# Reading a nanobody's interface with a DUF2087 protein

Target, a DUF2087 domain-containing protein from an unclassified Micromonospora: MTRYLAADPIVNYHGTLTAWHGMFRVTNNYGTRLALRDPWGNRITCRAGSATVVDMPRLTESRAEVLLLLWNRTVGRVPDTRTRNWLLDQKLIEAVEDRDGFYRLTRLGVMAMDSVYRWHR

Starting binder, a 117-residue nanobody: QVQLVESGGGLVQAGGSLRLSCAASGISIRLYTMAWYRQDPGKQRALVARISLLGSTSYDDSVKGRFTISRDNAKNTVHLQMNSLKPEDTAVYYCNAEDILTRENYWGQGTQVTVSS

Computed backbone of the complex, before any changes:
């Protein structure tokens, strides 16, 4: 049986604060308004209609741990072939040009990691 | 230089409790899978308890319900709470840190636990 981690929703903010357009984790849902945070600590609040849910791949513990380690190390190897191939297929990691066998997070990979990491901090 | 230092071992009567501690330096344990192993004379080290980066735990069947592994990333320590101790729990206990990407392992020097009947 595969166990998936609980994850906060990820949304794409497209509201009137155009400098803030992009992906955020929903930290609080007040109904008509949302509190949002990104992995770098920026926080905004917005009308619920200013954000659209992003369909995120669900993570098992092993998948999330690899993303966390790559986040902290910028680049790294991923020895487990099944995990590596899944992360590549979901576009959560990418190969590093000119460094055979090394990977880094994509933007989507950063958001996937952030969606699950907060409750383990 | 990476160093894991165990403490809290000793002699205790059957039914008693001990709390083992592992203080790490030279690494941040938040990035490692931490574990406790035991070693009996003439045998290879055997896994007792493991705690992942995200806090998921697993235990050898012989200690489930009696032992609890925990981590305190802020203090850079790992603990093994050992309750309802039995004479067969007597062994040298080792702290282990594993990097799941490189597969490097770091070990402490061990702490003796002796449970008398």
């Amino acid at each position: 049986m595969t166990r998936y981690l609980a994850a906060d929703p990820i949304v794409n903010y497209h509201g009137t604060l155009t400098a803030w357009h992009g992906m955020f984790r929903v930290t609080n849902n007040y109904g008509t308004r949302l509190a949002l945070r990104d992995p770098w600590g920026n926080r905004i609040t917005c009308r619920a209609g200013s954000a659209t849910v992003v369909d995120m791949p669900r993570l098992t513990e092993s998948r999330a741990e690899v993303l966390l380690l790559l986040w902290n190390r910028t680049v790294g190897r991923v020895p487990d072939t099944r995990t590596r191939n899944w992360l590549l297929d979901q576009k959560l990691i990418e190969a590093v040009e000119d460094r055979d066998g090394f990977y880094r997070l994509t933007r989507l990979g950063v958001m996937a990691m952030d969606s699950v990491y907060r409750w383990h901090r | 230089q990476v160093q894991l230092v165990e403490s809290g071992g000793g002699l205790v009567q059957a039914g008693g409790s001990l709390r083992l501690s592992c203080a790490a330096s030279g690494i941040s344990i938040r990035l490692y899978t931490m574990a406790w192993y035991r070693q009996d004379p003439g045998k290879q080290r055997a896994l007792v308890a493991r705690i992942s980066l995200l806090g998921s735990t697993s235990y050898d069947d012989s200690v489930k319900g009696r032992f609890t592994i925990s981590r305190d990333n802020a203090k850079n320590t790992v603990h093994l709470q050992m309750n309802s101790l039995k004479p067969e729990d007597t062994a040298v206990y080792y702290c282990n840190a594993e990097d799941i990407l490189t597969r490097e392992n770091y070990w402490g020097q061990g702490t003796q636990v002796t449970v008398s009947s």

The site comprised the target's helical residues E61, A64, E65, V66, L68, L69, L70, N72, R73, V116, W119 and H120, with L5, R77, V78 and P79 in loops. Positions are numbered sequentially along each chain, not by an antibody scheme. All structures and binding outcomes here were computed, and none was measured.

Each mutant was built from the best design so far and compared with it. At first that was the starting nanobody, which could not be placed reliably on the target.

## CDR2 and CDR1 at the target's helices

Changing L to D at position 54, in CDR2, was predicted to weaken binding. Neither version had a dependable pose, so no contacts explained the result.

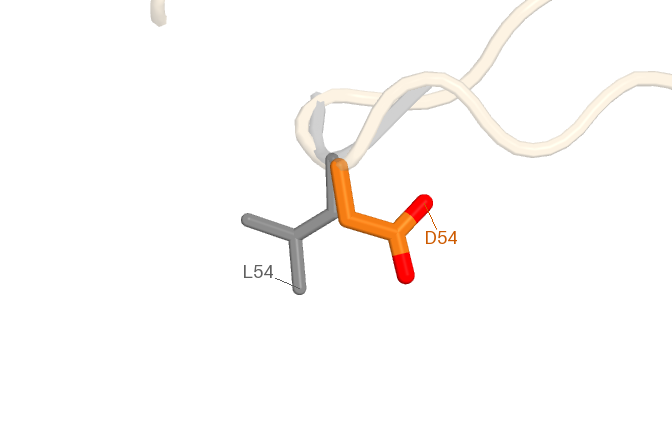
L54D, with the old binder laid onto the new pose and no target residue close enough to draw; close-ups show old side chains in gray, new ones in orange and target residues in blue. Only one of the repeated predictions is pictured each time, with dashes for its possible hydrogen bonds; some don't hold up in repeat predictions, and the text doesn't count them.

With R to K at position 30, in CDR1, the mutant ranked about level with the start and was not kept. The positive charge was preserved, and the pose remained uncertain.

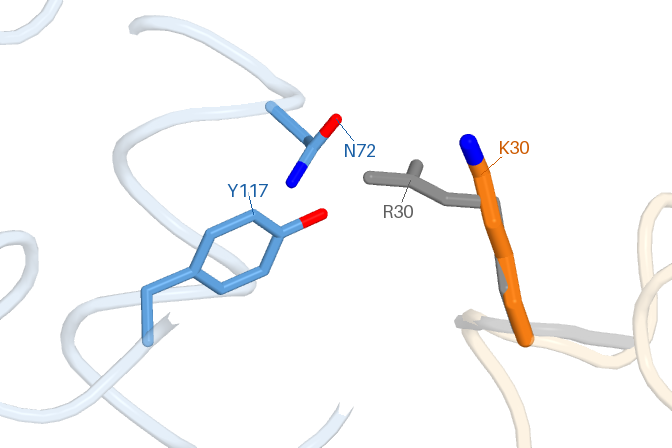
R30K, with target residues N72 and Y117.

The mutation L to F at position 54 was predicted to strengthen binding. A defined pose emerged, with F54 lying against the target's L5, E61, A64, E65, L68, W119 and H120. The broad, nonpolar ring probably filled this partly hydrophobic pocket better than leucine. This became the best design so far.

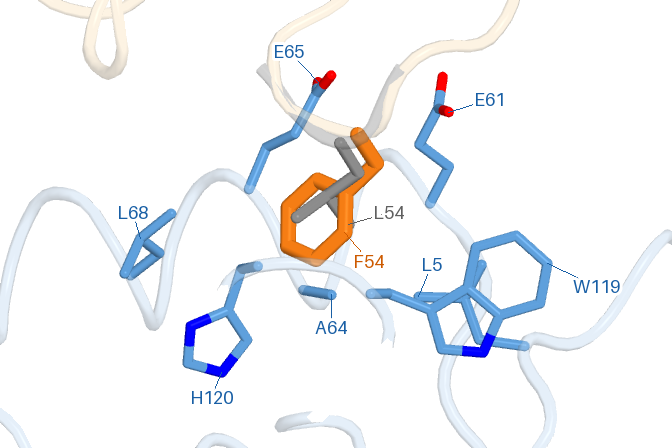
L54F, with target residues L5, E61, A64, E65, L68, W119 and H120.

After S to Y at position 52, in CDR2, the modelled interaction got weaker. Serine had made a hydrogen bond to the target's E61, whereas the tyrosine mutant had no reliable placement. A rigid ring may have been hard to accommodate there.

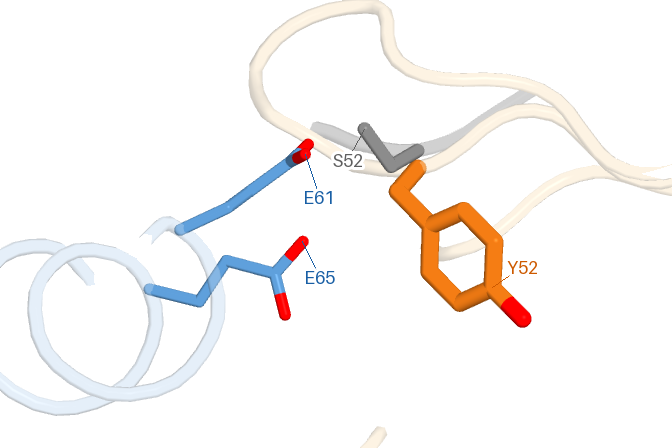
S52Y, with target residues E61 and E65.

Changing S to R at position 52 was predicted to boost binding greatly. In place of serine's hydrogen bond, arginine lay along the target's E61, formed salt bridges with E61 and E65, and hydrogen-bonded to S62. The binder's L31 also gained contact with the target's L68. A long, flexible, positive side chain appeared well matched to this acidic patch, and R52 was carried forward with F54.

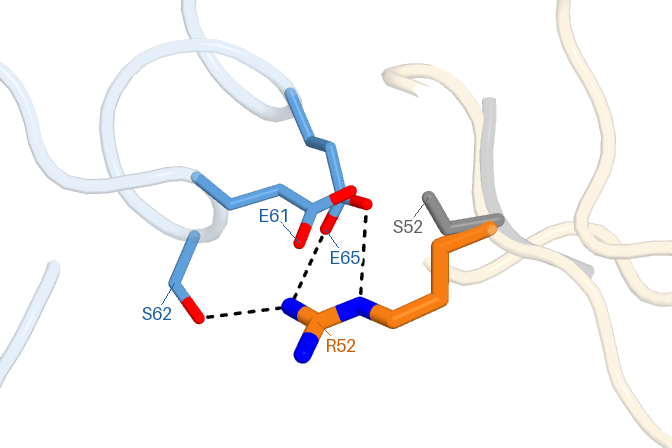
S52R, with target residues E61, S62 and E65.

A mutant with L to F at position 53, in CDR2, scored far below the best design so far. Leucine had rested against the target's E65 and L69. Phenylalanine added contact with L68 and a backbone hydrogen bond to E65, but the binder's R52 lost its salt bridge to E61, and F54 lost touch with the target's L68 and W119. The larger ring seemed to gain its contacts at its neighbours' expense.

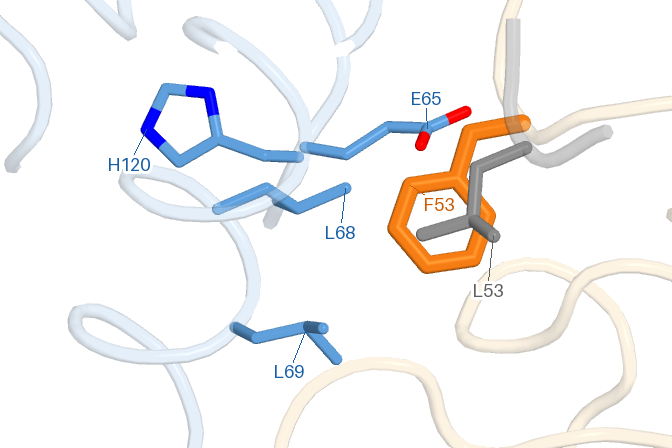
L53F, with target residues E65, L68, L69 and H120.

With F to Y at position 54, the mutant ranked lower. Tyrosine kept phenylalanine's contacts, which in this background included the target's V116 and a backbone hydrogen bond to E61, and it added a hydrogen bond to the backbone of A64. Elsewhere, the binder's R103 lost contact with the target's P79. The new bond may not have repaid the cost of burying a hydroxyl group.

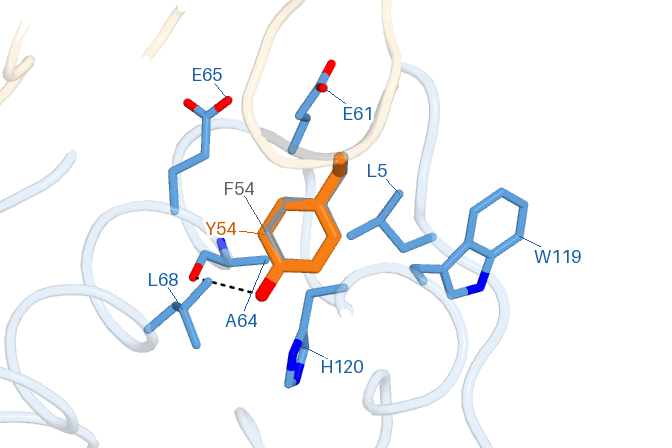
F54Y, with target residues L5, E61, A64, E65, L68, W119 and H120.

## CDR2 and CDR3 around the target's E61, E65 and L69

Combining L to R at position 53 with I to N at position 100, in CDR3, was predicted to diminish binding sharply. Both original side chains had nestled against the target's E65 and L69, and the mutant could no longer be placed with confidence. Losing nonpolar cover over L69 was a plausible cause, although the blame could not be divided between the mutations.

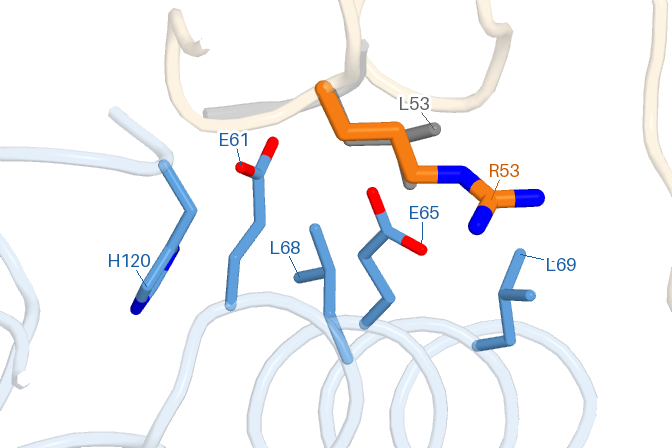
L53R, with target residues E61, E65, L68, L69 and H120.

The modelled interaction got weaker with F to W at position 54 and T to N at position 102, in CDR3. Tryptophan retained the pocket contacts and hydrogen-bonded to the backbone of the target's V116, while position 102 only grazed the target's R73 in either form. The binder's L53 and G55 gained backbone hydrogen bonds to the target's E65 and E61, and L101 reached its L70, but R30 lost a hydrogen bond to its N72. These contacts did not clearly explain the decline, and neither mutation was tested alone.

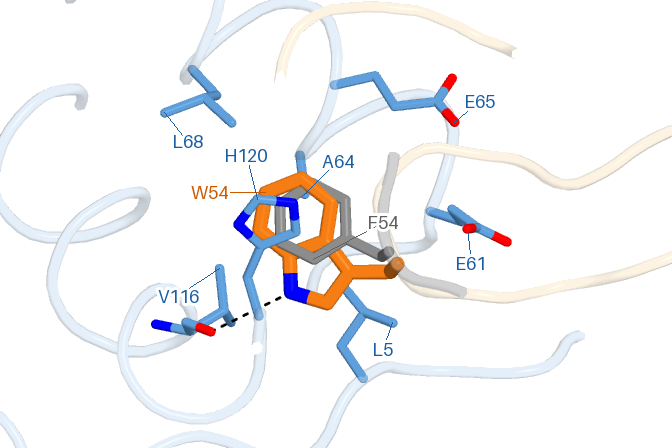
F54W, with target residues L5, E61, A64, E65, L68, V116 and H120.

Together, S to K at position 56, in CDR2, and T to K at position 102 were predicted to weaken binding substantially. Serine had hydrogen-bonded to the target's E61 through both backbone and side chain. Lysine kept the backbone bond and lay against E61 without forming a salt bridge. K102 remained at the fringe of the target's R73, and the binder's L53 gained a backbone bond to E65. Losing the serine hydroxyl or bringing positive charge near R73 could each have contributed.

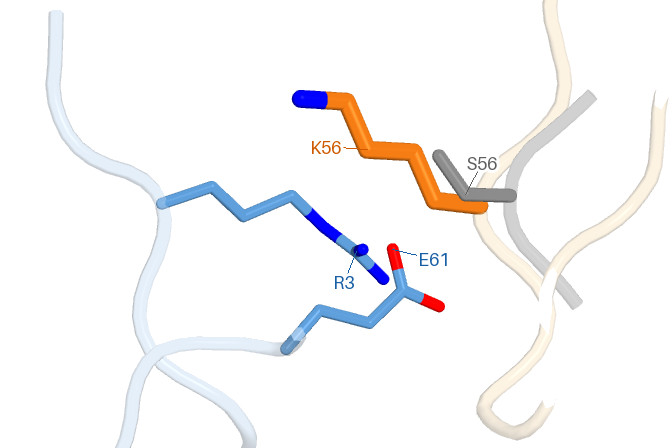
S56K, with target residues R3 and E61.

Changing G to A at position 55, in CDR2, left predicted binding essentially unchanged. Both residues only brushed the target's E61, so the added methyl group apparently had little to offer. Glycine stayed.

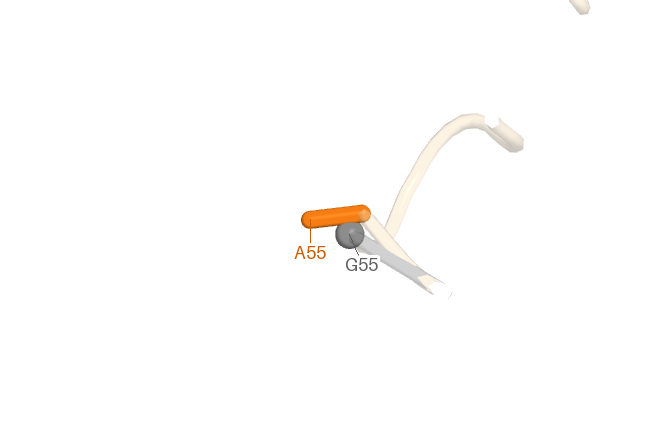
G55A, with no target residue close enough to draw.

## CDR1 and its partners near the target's N72 and R73

A mutant with L to S at position 31, in CDR1, scored about the same as the best design so far and was not adopted. Leucine had sat against the target's L68, L69 and N72, whereas serine just skimmed L69, N72 and R73. The binder's R30 lost its hydrogen bond to N72, while R52 settled against the target's E65. Leucine's contacts therefore seemed dispensable in this background.

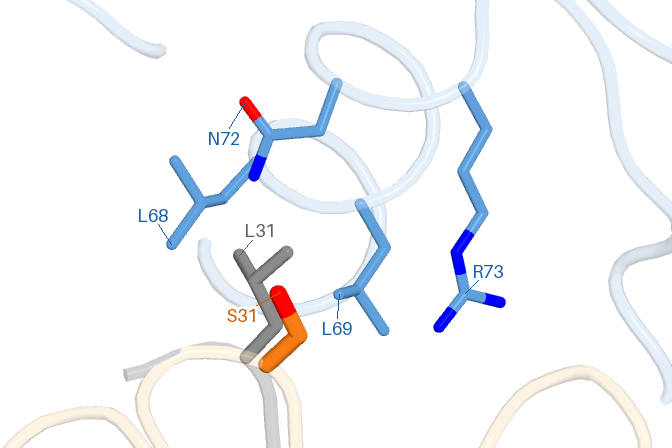
L31S, with target residues L68, L69, N72 and R73.

With L to P at position 31, the modelled interaction got much weaker. Proline made only glancing contact with the target's L69 and N72, and the binder's R30 and R103 lost their links to the target's N72 and P79. Serine had given up similar contacts at position 31 without penalty, so proline's restricted backbone, which cannot donate a hydrogen bond, was the likelier cause.

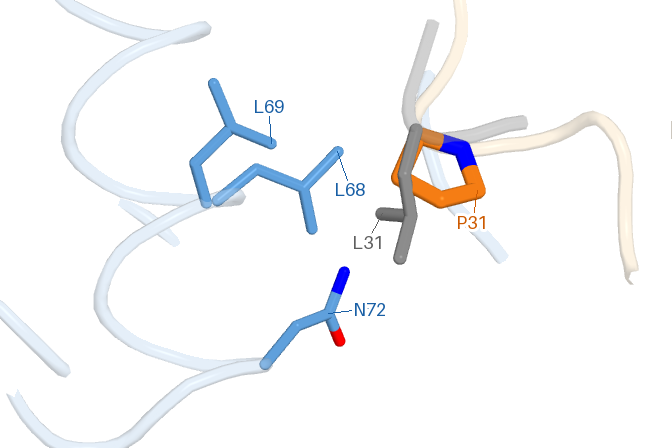
L31P, with target residues L68, L69 and N72.

Pairing L to I at position 31 with F to Y at position 54 ranked far lower. Isoleucine still met the target's L68, L69 and N72, and tyrosine kept the pocket contacts, although without its earlier bond to A64. The binder's R103 again left the target's P79. Tyrosine alone had caused a smaller decline, hinting that isoleucine's branched shape added a cost, but the contacts did not show how.

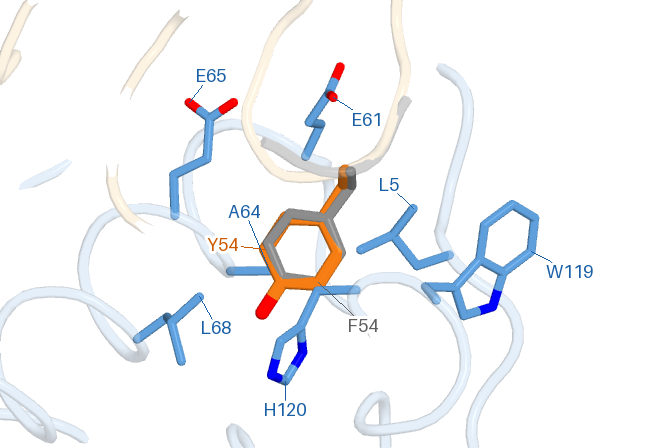
F54Y, with target residues L5, E61, A64, E65, L68, W119 and H120.

The combination of T to V at position 33, in CDR1, and R to E at position 103, in CDR3, was predicted to strengthen binding. Position 33 had no consistent target contact before or after, and E103 rested against the target's P79 as arginine had. The binder's L53 gained a backbone hydrogen bond to the target's E65 and L101 gained contact with its L70, while R52 lost its salt bridge to E61 and hydrogen bond to S62. Glutamate may have suited a region containing the target's R73 and R77, or valine may have steadied the binder. Neither could be credited separately, and both were carried forward.

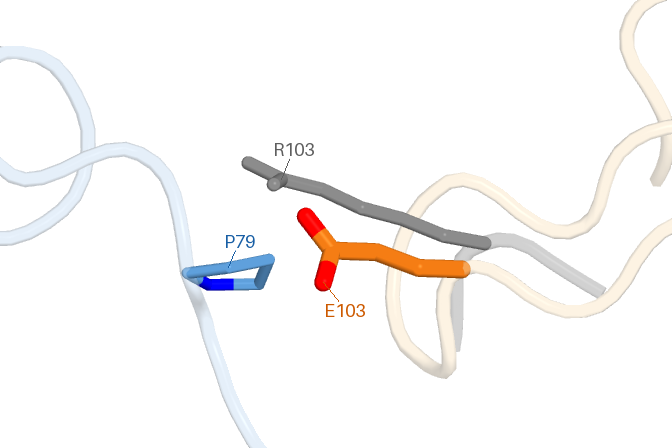
R103E, with target residue P79.

Changing L to S at position 31 along with R to S at position 52 was predicted to diminish binding markedly. S31 only grazed the target's L69 and R73, and S52 offered a hydrogen bond to E61 in place of arginine's close contacts and salt bridge to E65. The binder also lost R30's bond to the target's N72 and the backbone bonds from F54 and S56 to its E61. Since serine at position 31 had been tolerated earlier, removing R52 was probably the main cause.

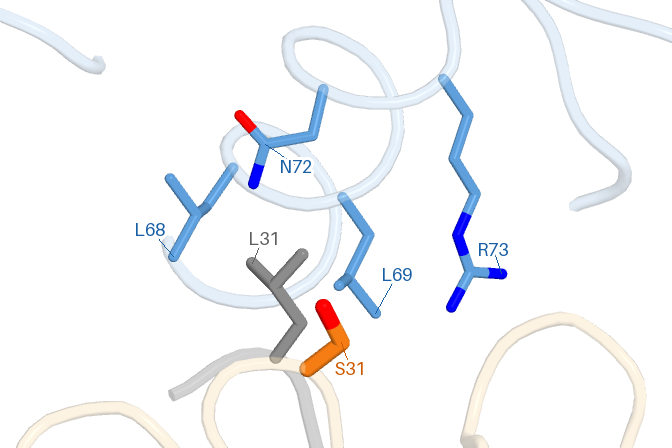
L31S, with target residues L68, L69, N72 and R73.

A mutant with Y to K at position 32, in CDR1, scored far below the best design so far. Tyrosine had lightly touched the target's R73, whereas lysine put a like charge close to it, suggesting repulsion. The binder's R30 lost its bond to the target's N72, and F54 traded contact with the target's W119 for V116.

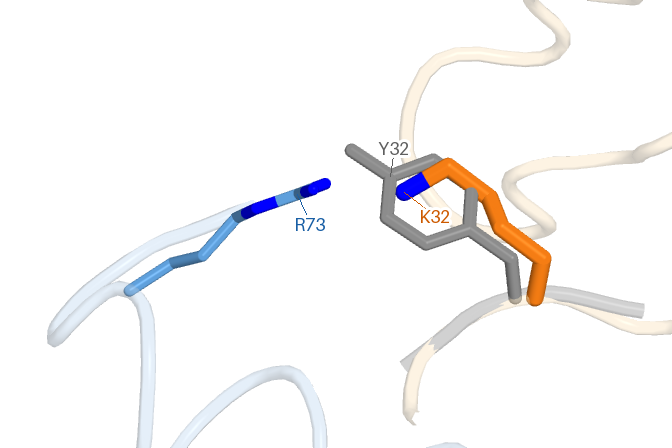
Y32K, with target residue R73.

## The interface as a whole

The best design overall carried T33V, S52R, L54F and R103E. It ranked far higher than the start and had a confidently predicted interface.

Final binder: QVQLVESGGGLVQAGGSLRLSCAASGISIRLYVMAWYRQDPGKQRALVARIRLFGSTSYDDSVKGRFTISRDNAKNTVHLQMNSLKPEDTAVYYCNAEDILTEENYWGQGTQVTVSS

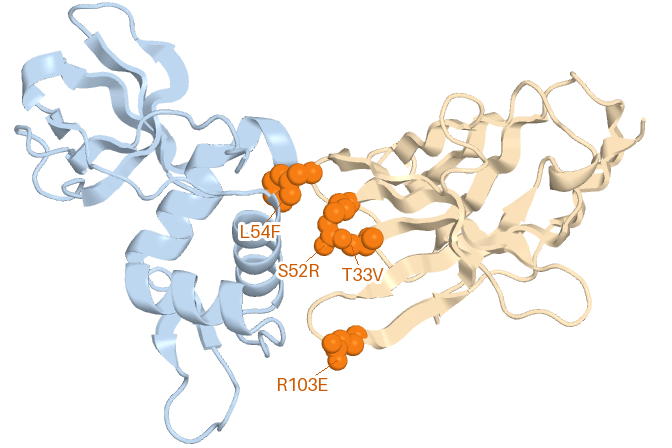
The whole final complex, with the target in pale blue, the binder in pale orange and side chains that differ from the start as orange spheres.

The predictions favored an interface centred on the binder's CDR2. Phenylalanine was preferred at position 54, in the pocket lined by the target's L5, A64, L68, W119 and H120, and arginine at position 52, facing the target's E61 and E65. The binder's S56 and the backbone of positions 53 to 56 supplied hydrogen bonds to those glutamates.

Beside this, the favored design set aliphatic side chains, L53, I100 and L101, against the target's L69, with L101 extending to V66 and L70. The binder's R30 hydrogen-bonded to the target's N72, and D99 formed a salt bridge with its R73. V33 and E103 were favored as a pair, while position 31 tolerated leucine or serine and position 55 glycine or alanine.

The predictions argued against tyrosine at position 52, phenylalanine at 53, aspartate or tyrosine at 54, proline at 31 and lysine at 32, beside the target's R73. They also disfavored making positions 53 and 100 polar together, or placing lysines at both 56 and 102. Extra contacts alone were a poor guide: the predictions favored side chains that matched the local shape and charge.